Scientist: The target is a DUF1569 domain-containing protein from Planctomycetales: MSVVTKKVQGRRTVRYETLDELLAEAEQLATSNIRTLGNWSLGQNFKHIAMALDSSIDGSDFKLPAPMRFLMSLFMKRKFLTKSIPPGFKSTAKFIPDKTSTEDGLTALREAVARQKQESKRVPHPGFGKLTKKEWEDFNLRHAEMHMSFIVPNN

The starting minibinder has 86 residues: HFFLDSDTFRAALRAMADGLERLARRLERRRSDVDEEDRREFREKARDLRRLLRDGASREDLFDAFRQLFEAFMFQAGYPPFFDQD

Here is the predicted structure of the unmutated complex.
Amino acid sequence: MSVVTKKVQGRRTVRYETLDELLAEAEQLATSNIRTLGNWSLGQNFKHIAMALDSSIDGSDFKLPAPMRFLMSLFMKRKFLTKSIPPGFKSTAKFIPDKTSTEDGLTALREAVARQKQESKRVPHPGFGKLTKKEWEDFNLRHAEMHMSFIVPNN
Amino acid sequence: HFFLDSDTFRAALRAMADGLERLARRLERRRSDVDEEDRREFREKARDLRRLLRDGASREDLFDAFRQLFEAFMFQAGYPPFFDQD
């Protein structure tokens, strides 16, 4: 039975200032006694975050209609960049990770973080349109925080 | 955050809310998989915004109410599609 993530109780409060902090916590969780509150394993969470980071460079096959992007920018952007992104928005099939081991997910995340540091160009965001590199980084951190919040200590 | 006068700001919010309500009704007619709770939450936020507009609420309160309405619409519509593990 799949979990309705919008209604999950007991998620961690997670905040990262840098992608290095995100990766450091992922490394620690990979060797810790944990459980997930959502529909994805630890490895799948890491893989999905890596895929999202890569999409800021490579692009995606999705873009909201222009009127919706306008409303996203006016009403949601500041919240999503500076505060939090709520769970409950569905992923397209392209961003749903396959079954992924913790080690493979962590490897993907390491590579995606390294790539963020090496590549200077970013594509427009599918929901917000053009973002600065700082805005993209903030979005990626808030997005990762939302997924990492589902990973909690066992017990 | 908006640099519009108060009457223009209120009219724009009302027009955009009306547009979202029309889109939500179209979504309900065209899809059988619209979650009932999401639909109910959207309607509740629409009523909240209409009440605040009628009662002369502040620009800040109207902005926040519309943000909540729009967020509820996005949940009902399933947008943006790559944020979550549902």

Where do they meet?

Colleague: The binder's first and third helices cover a hydrophobic patch around target Phe75, while its second pairs acidic side chains with target Lys6 and Lys7. Its tail runs along the target loop containing Phe89 and reaches target Trp40 and His147. All structures and outcomes here are computed, with no experiment behind them.

Scientist: What do F2L and Y79S do?

Colleague: The mutant scores level with the start, which remains the running best. These loop swaps give up packing on target Leu74 and Phe75 at position 2, and on target Leu64 at 79, so those contacts seem dispensable.

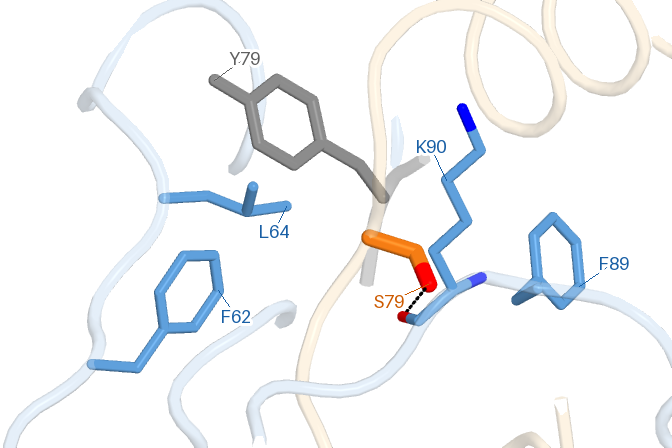
Y79S near target Phe62, Leu64, Phe89 and Lys90, with the old side chain gray, the new orange and the target blue. Throughout, dashed lines are the polar contacts of just the one model drawn; the text counts only contacts that most of the models share.

Scientist: And F63I with R67I, in helix 3?

Colleague: That scores far below the start. Binder Ile63 loses target Phe75. Binder Ile67 still touches it, but lacks arginine's hydrogen bond to its backbone and the contact with target Lys79. Either swap could be responsible.

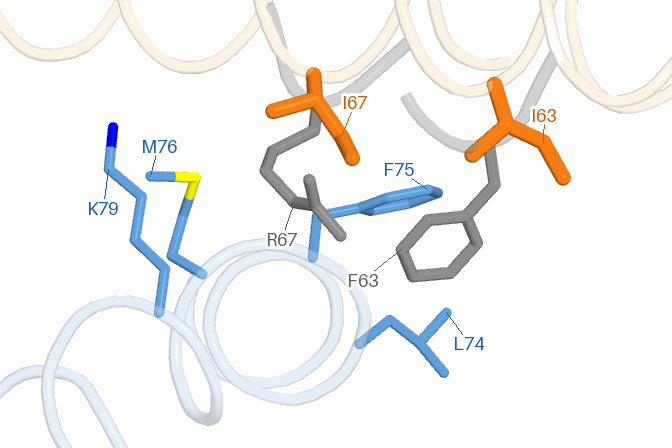
R67I and F63I beside target Leu74, Phe75, Met76 and Lys79.

Scientist: How about D38E, E41L and E71P?

Colleague: The mutant is far inferior by the score. The original acids form salt bridges to target Lys6 from helix 2 and target Lys79 from helix 3. The mutant cannot be placed reliably, so its contacts are unknown, though proline plausibly disrupts helix 3.

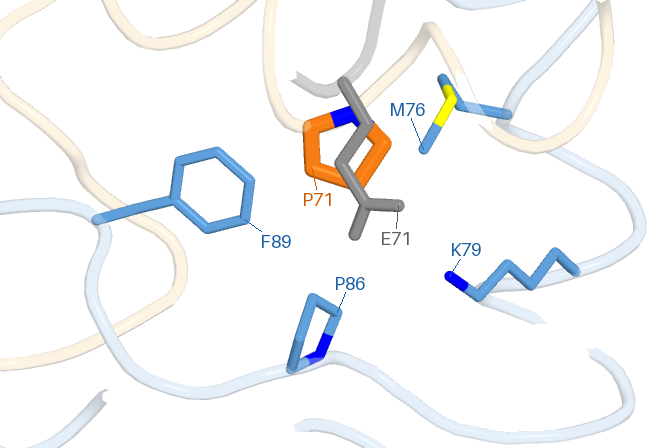
E71P overlaid on the earlier pose, with target Met76, Lys79, Pro86 and Phe89.

Scientist: What of F75I, F82Y and D86Q?

Colleague: They score far below the start. In helix 3, binder Phe75 spans target Lys6, Pro86, Gly88 and Phe89, whereas the smaller isoleucine reaches only Phe89. The tail finds new partners, including target Phe95 for Tyr82 and target Trp40 for Gln86, but loses hydrogen bonds to target Thr5. Evidently new contacts need not repay lost ones.

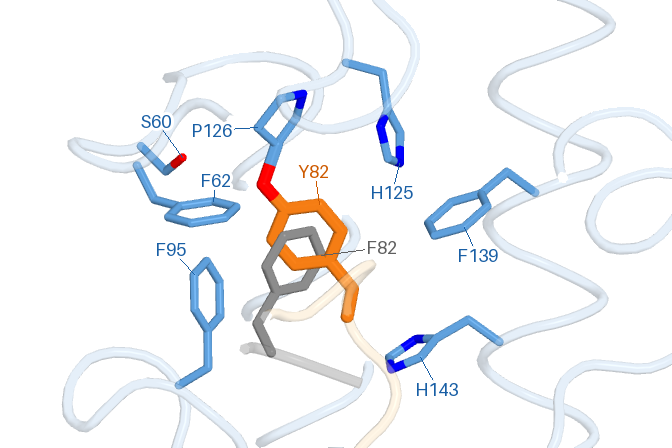
F82Y among target Ser60, Phe62, Phe95, His125, Pro126, Phe139 and His143.

Scientist: And F66I alone?

Colleague: By the score, it is far inferior. This helix 3 position still touches target Phe75, but binder Leu13 and Met16 no longer do, and helix 1 picks up target Met68 and Leu71. The ring at 66 may keep the helices properly seated.

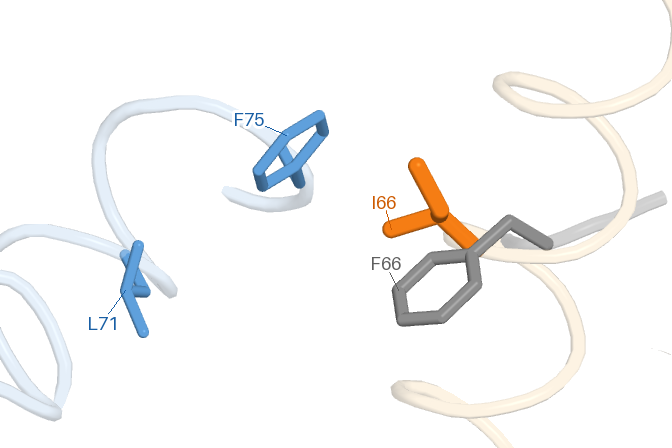
F66I beside target Leu71 and Phe75.

Scientist: What happens with E41T, P81A and F82Q?

Colleague: The score hardly moves, so the start stays. Binder Thr41 loses the salt bridge to target Lys6. In the tail, Ala81 gains a backbone hydrogen bond with target Lys90, and Gln82 leaves target His125 and Pro126 for His48, Ser60 and Phe95. Gains and losses may cancel.

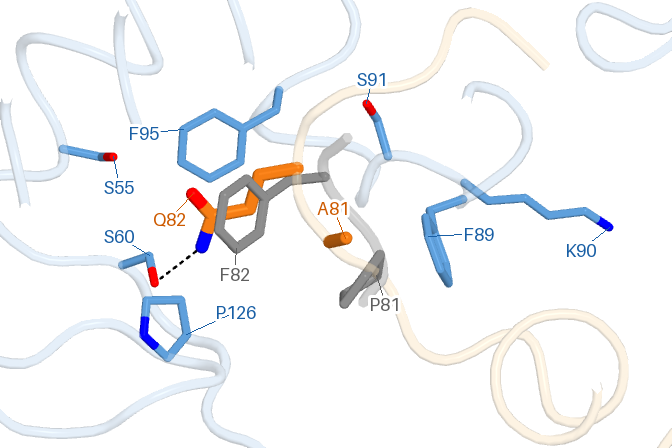
F82Q and P81A near target Ser60, Phe89, Lys90, Phe95 and Pro126.

Scientist: And P81L?

Colleague: It scores above the start and becomes the running best. Proline only grazes the target, while leucine rests against target Leu64 and Phe89 and bonds backbone to backbone with target Lys90. Replacing proline frees a backbone NH, and leucine's hydrophobic reach probably adds something alanine cannot.

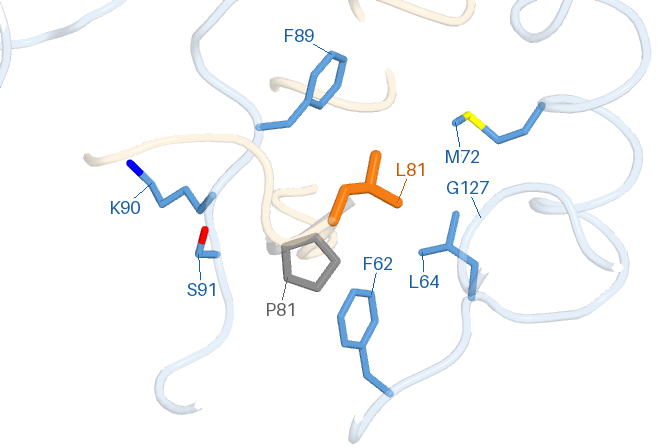
P81L among target Phe62, Leu64, Phe89 and Lys90.

Scientist: What about H1W, F66I and D86K?

Colleague: That mutant scores below the running best. Binder Trp1 gains target Leu74, but Lys86, at the opposite end, loses aspartate's hydrogen bonds to target Thr5. Binder Ile66 keeps touching target Phase75's ring position only in the sense of packing, yet is suspect given its cost alone.

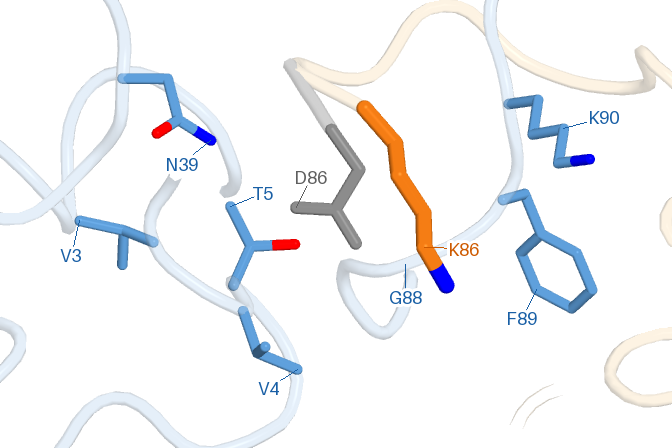
D86K near target Thr5, Asn39, Phe89 and Lys90.

Scientist: How does Q85Y fare?

Colleague: It roughly ties and is not kept. This tail glutamine hydrogen-bonds to target Asn39, Trp40, Asn45 and His147. Tyrosine instead lies against target Thr5, Gly88 and Lys90 and makes a backbone bond with target Phe89, apparently an even trade.

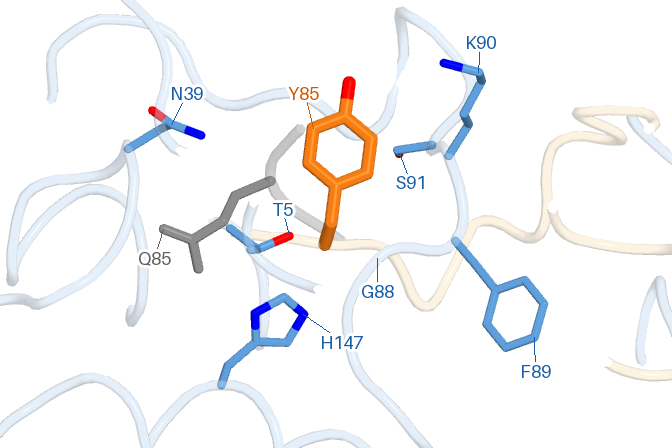
Q85Y near target Thr5, Asn39, Gly88, Phe89, Lys90 and His147.

Scientist: And M16L, in helix 1?

Colleague: The score is about the same, leaving the running best unchanged. The contact moves from target Phe75 to Leu71, suggesting either hydrophobic side chain suits this patch.

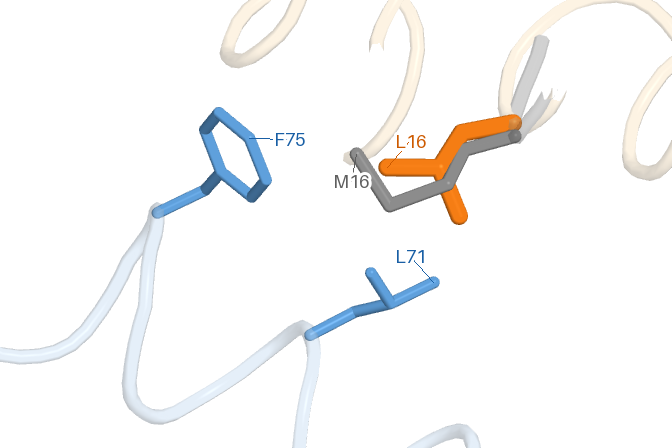
M16L beside target Leu71 and Phe75.

Scientist: What do L13K, F66M and F70Y give?

Colleague: A mutant far inferior by the score, with no dependable placement. The original helical residues all touch the hydrophobic patch spanning target Met68 to Met76. Adding a charge and a hydroxyl there while removing the ring at 66 could each hurt.

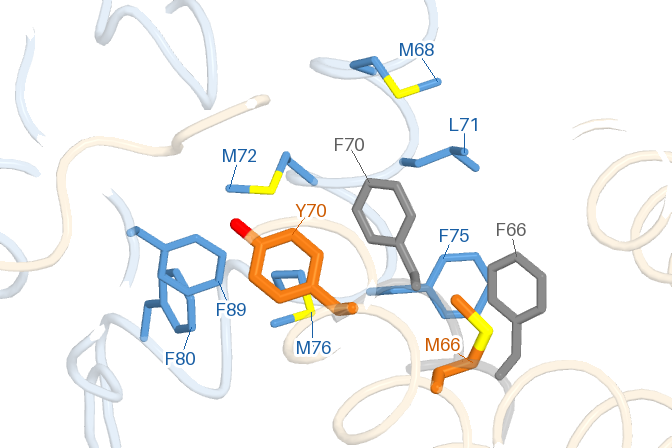
F70Y and F66M overlaid on the earlier pose, with target Met68, Leu71, Met72, Phe75 and Met76.

Scientist: And F70L with D84G?

Colleague: This pair is superior by the score and is carried forward alongside P81L. Binder Leu70 drops target Met68 but keeps Leu71, Met72 and Met76. Binder Gly84 gives up aspartate's contacts with target Thr5 and Pro87 through Phe89, bonding by its backbone to target Lys90 and Ser91. Glycine's flexibility may let the tail resettle, though neither swap is tested alone.

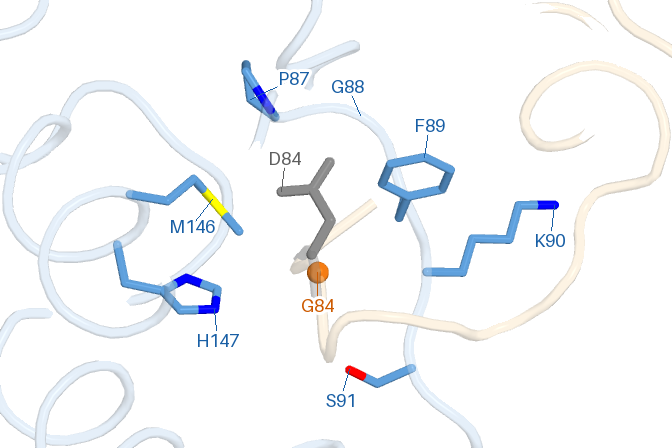
D84G along target Pro87, Gly88, Phe89, Lys90 and Ser91.

Scientist: What of E37Q, F66V and Y79V?

Colleague: They score far below the running best. Binder Gln37 loses the salt bridge to target Lys7, though binder Asp35 supplies another. Binder Val79 loses tyrosine's packing on target Phe62 and Leu64. Binder Val66 still meets target Phe75, but nearby helical contacts shift, again suggesting that the ring at 66 matters.

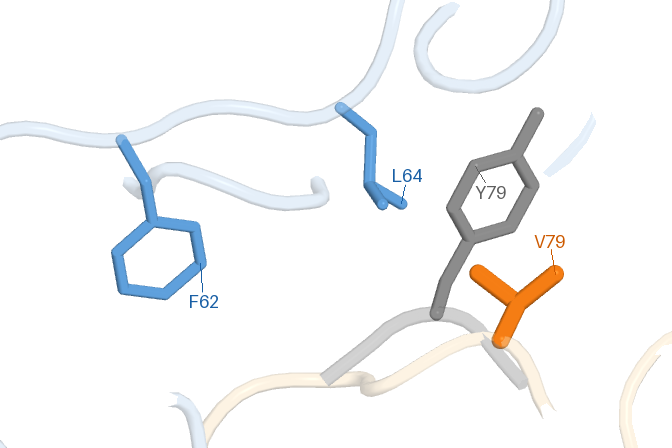
Y79V beside target Phe62 and Leu64.

Scientist: How about F82P, F83K and G84S, in the tail?

Colleague: The mutant is inferior by the score. Binder Pro82 loses phenylalanine's broad packing, including target Phe80 and Phe139. Binder Lys83 keeps backbone bonds to target His143 and His147 but no longer nestles against target Phe95 and Phe139. Binder Ser84 retains a bond to target Ser91. Removing both rings probably leaves this aromatic surface underfilled.

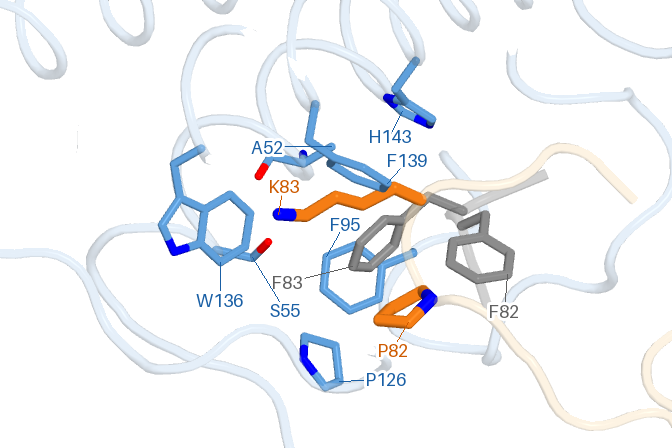
F83K and F82P near target Ala52, Phe95, Pro126, Phe139 and His143.

Scientist: And A12F, F82P and Q85Y?

Colleague: This mutant scores above the running best and replaces it. In helix 1, Phe12 reaches target Phe70, Leu74 and Phe75, where alanine has no lasting contact. Binder Pro82, now with Phe83 beside it, sits against target Ser60, Phe95 and Pro126. Binder Tyr85 loses glutamine's hydrogen bonds to target Asn45 and His147 but adds packing on target Met146 and Phe150. No single swap can take the credit, and both tail swaps make different contacts than in earlier mutants, so context seems to matter.

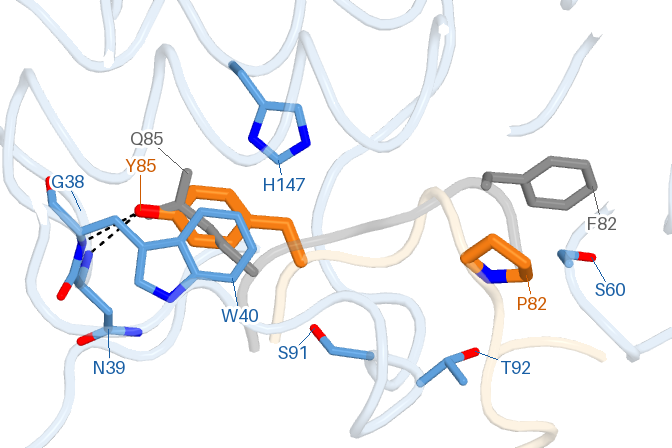
Q85Y and F82P near target Asn39, Trp40, Ser60, Ser91 and His147.

Scientist: What does D61Q do?

Colleague: It scores on a par with the running best and is not kept. Neither side chain at this helix 3 position makes a consistent contact with the target.

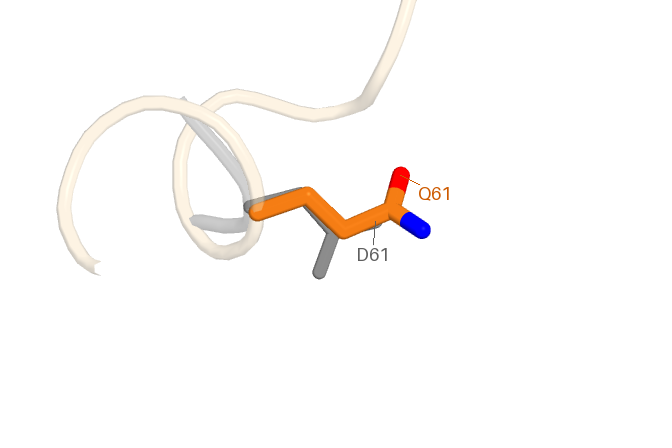
D61Q, with no target residue close enough to draw.

Scientist: Which design is best overall?

Colleague: The one carrying A12F, F70L, P81L, F82P, D84G and Q85Y. It scores far above the start and has a confidently predicted interface: HFFLDSDTFRAFLRAMADGLERLARRLERRRSDVDEEDRREFREKARDLRRLLRDGASREDLFDAFRQLLEAFMFQAGYPLPFGYD

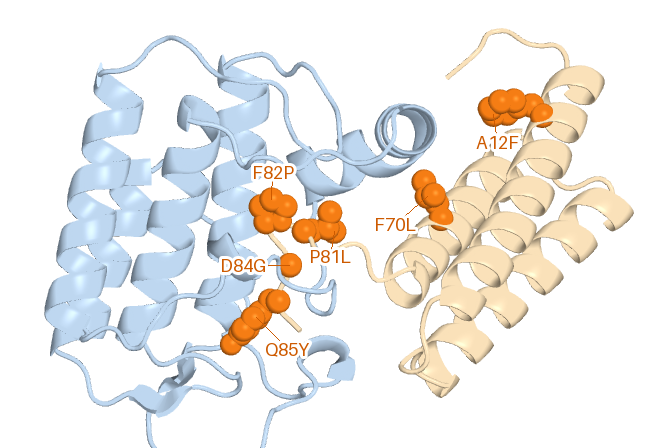
The final complex, with the target pale blue, the binder pale orange and changed side chains as orange spheres.

Scientist: So what does this target want from a binder?

Colleague: The predictions favor hydrophobic cover for target Leu71, Phe75 and Met76, supplied by binder Phe12, Leu13, Phe63, Phe66 and Leu70, with Arg67 adding a hydrogen bond to the target backbone. Binder Phe75 covers the loop around target Phe89, and acids at binder 37, 38, 41 and 71 meet target lysines, though the one at 41 appears dispensable.

In the binder's tail, they favor leucine at 81, an aromatic at 83, and backbone hydrogen bonds along target Phe89 to Thr92. Binder Pro82, Gly84 and Tyr85 are supported only in combination.

They argue most clearly against replacing binder Phe66, as every mutant that does so scores lower. Less certainly, they disfavor proline within helix 3, a charge facing the hydrophobic patch, smaller side chains at binder 63, 67 or 75, and removing both rings at 82 and 83.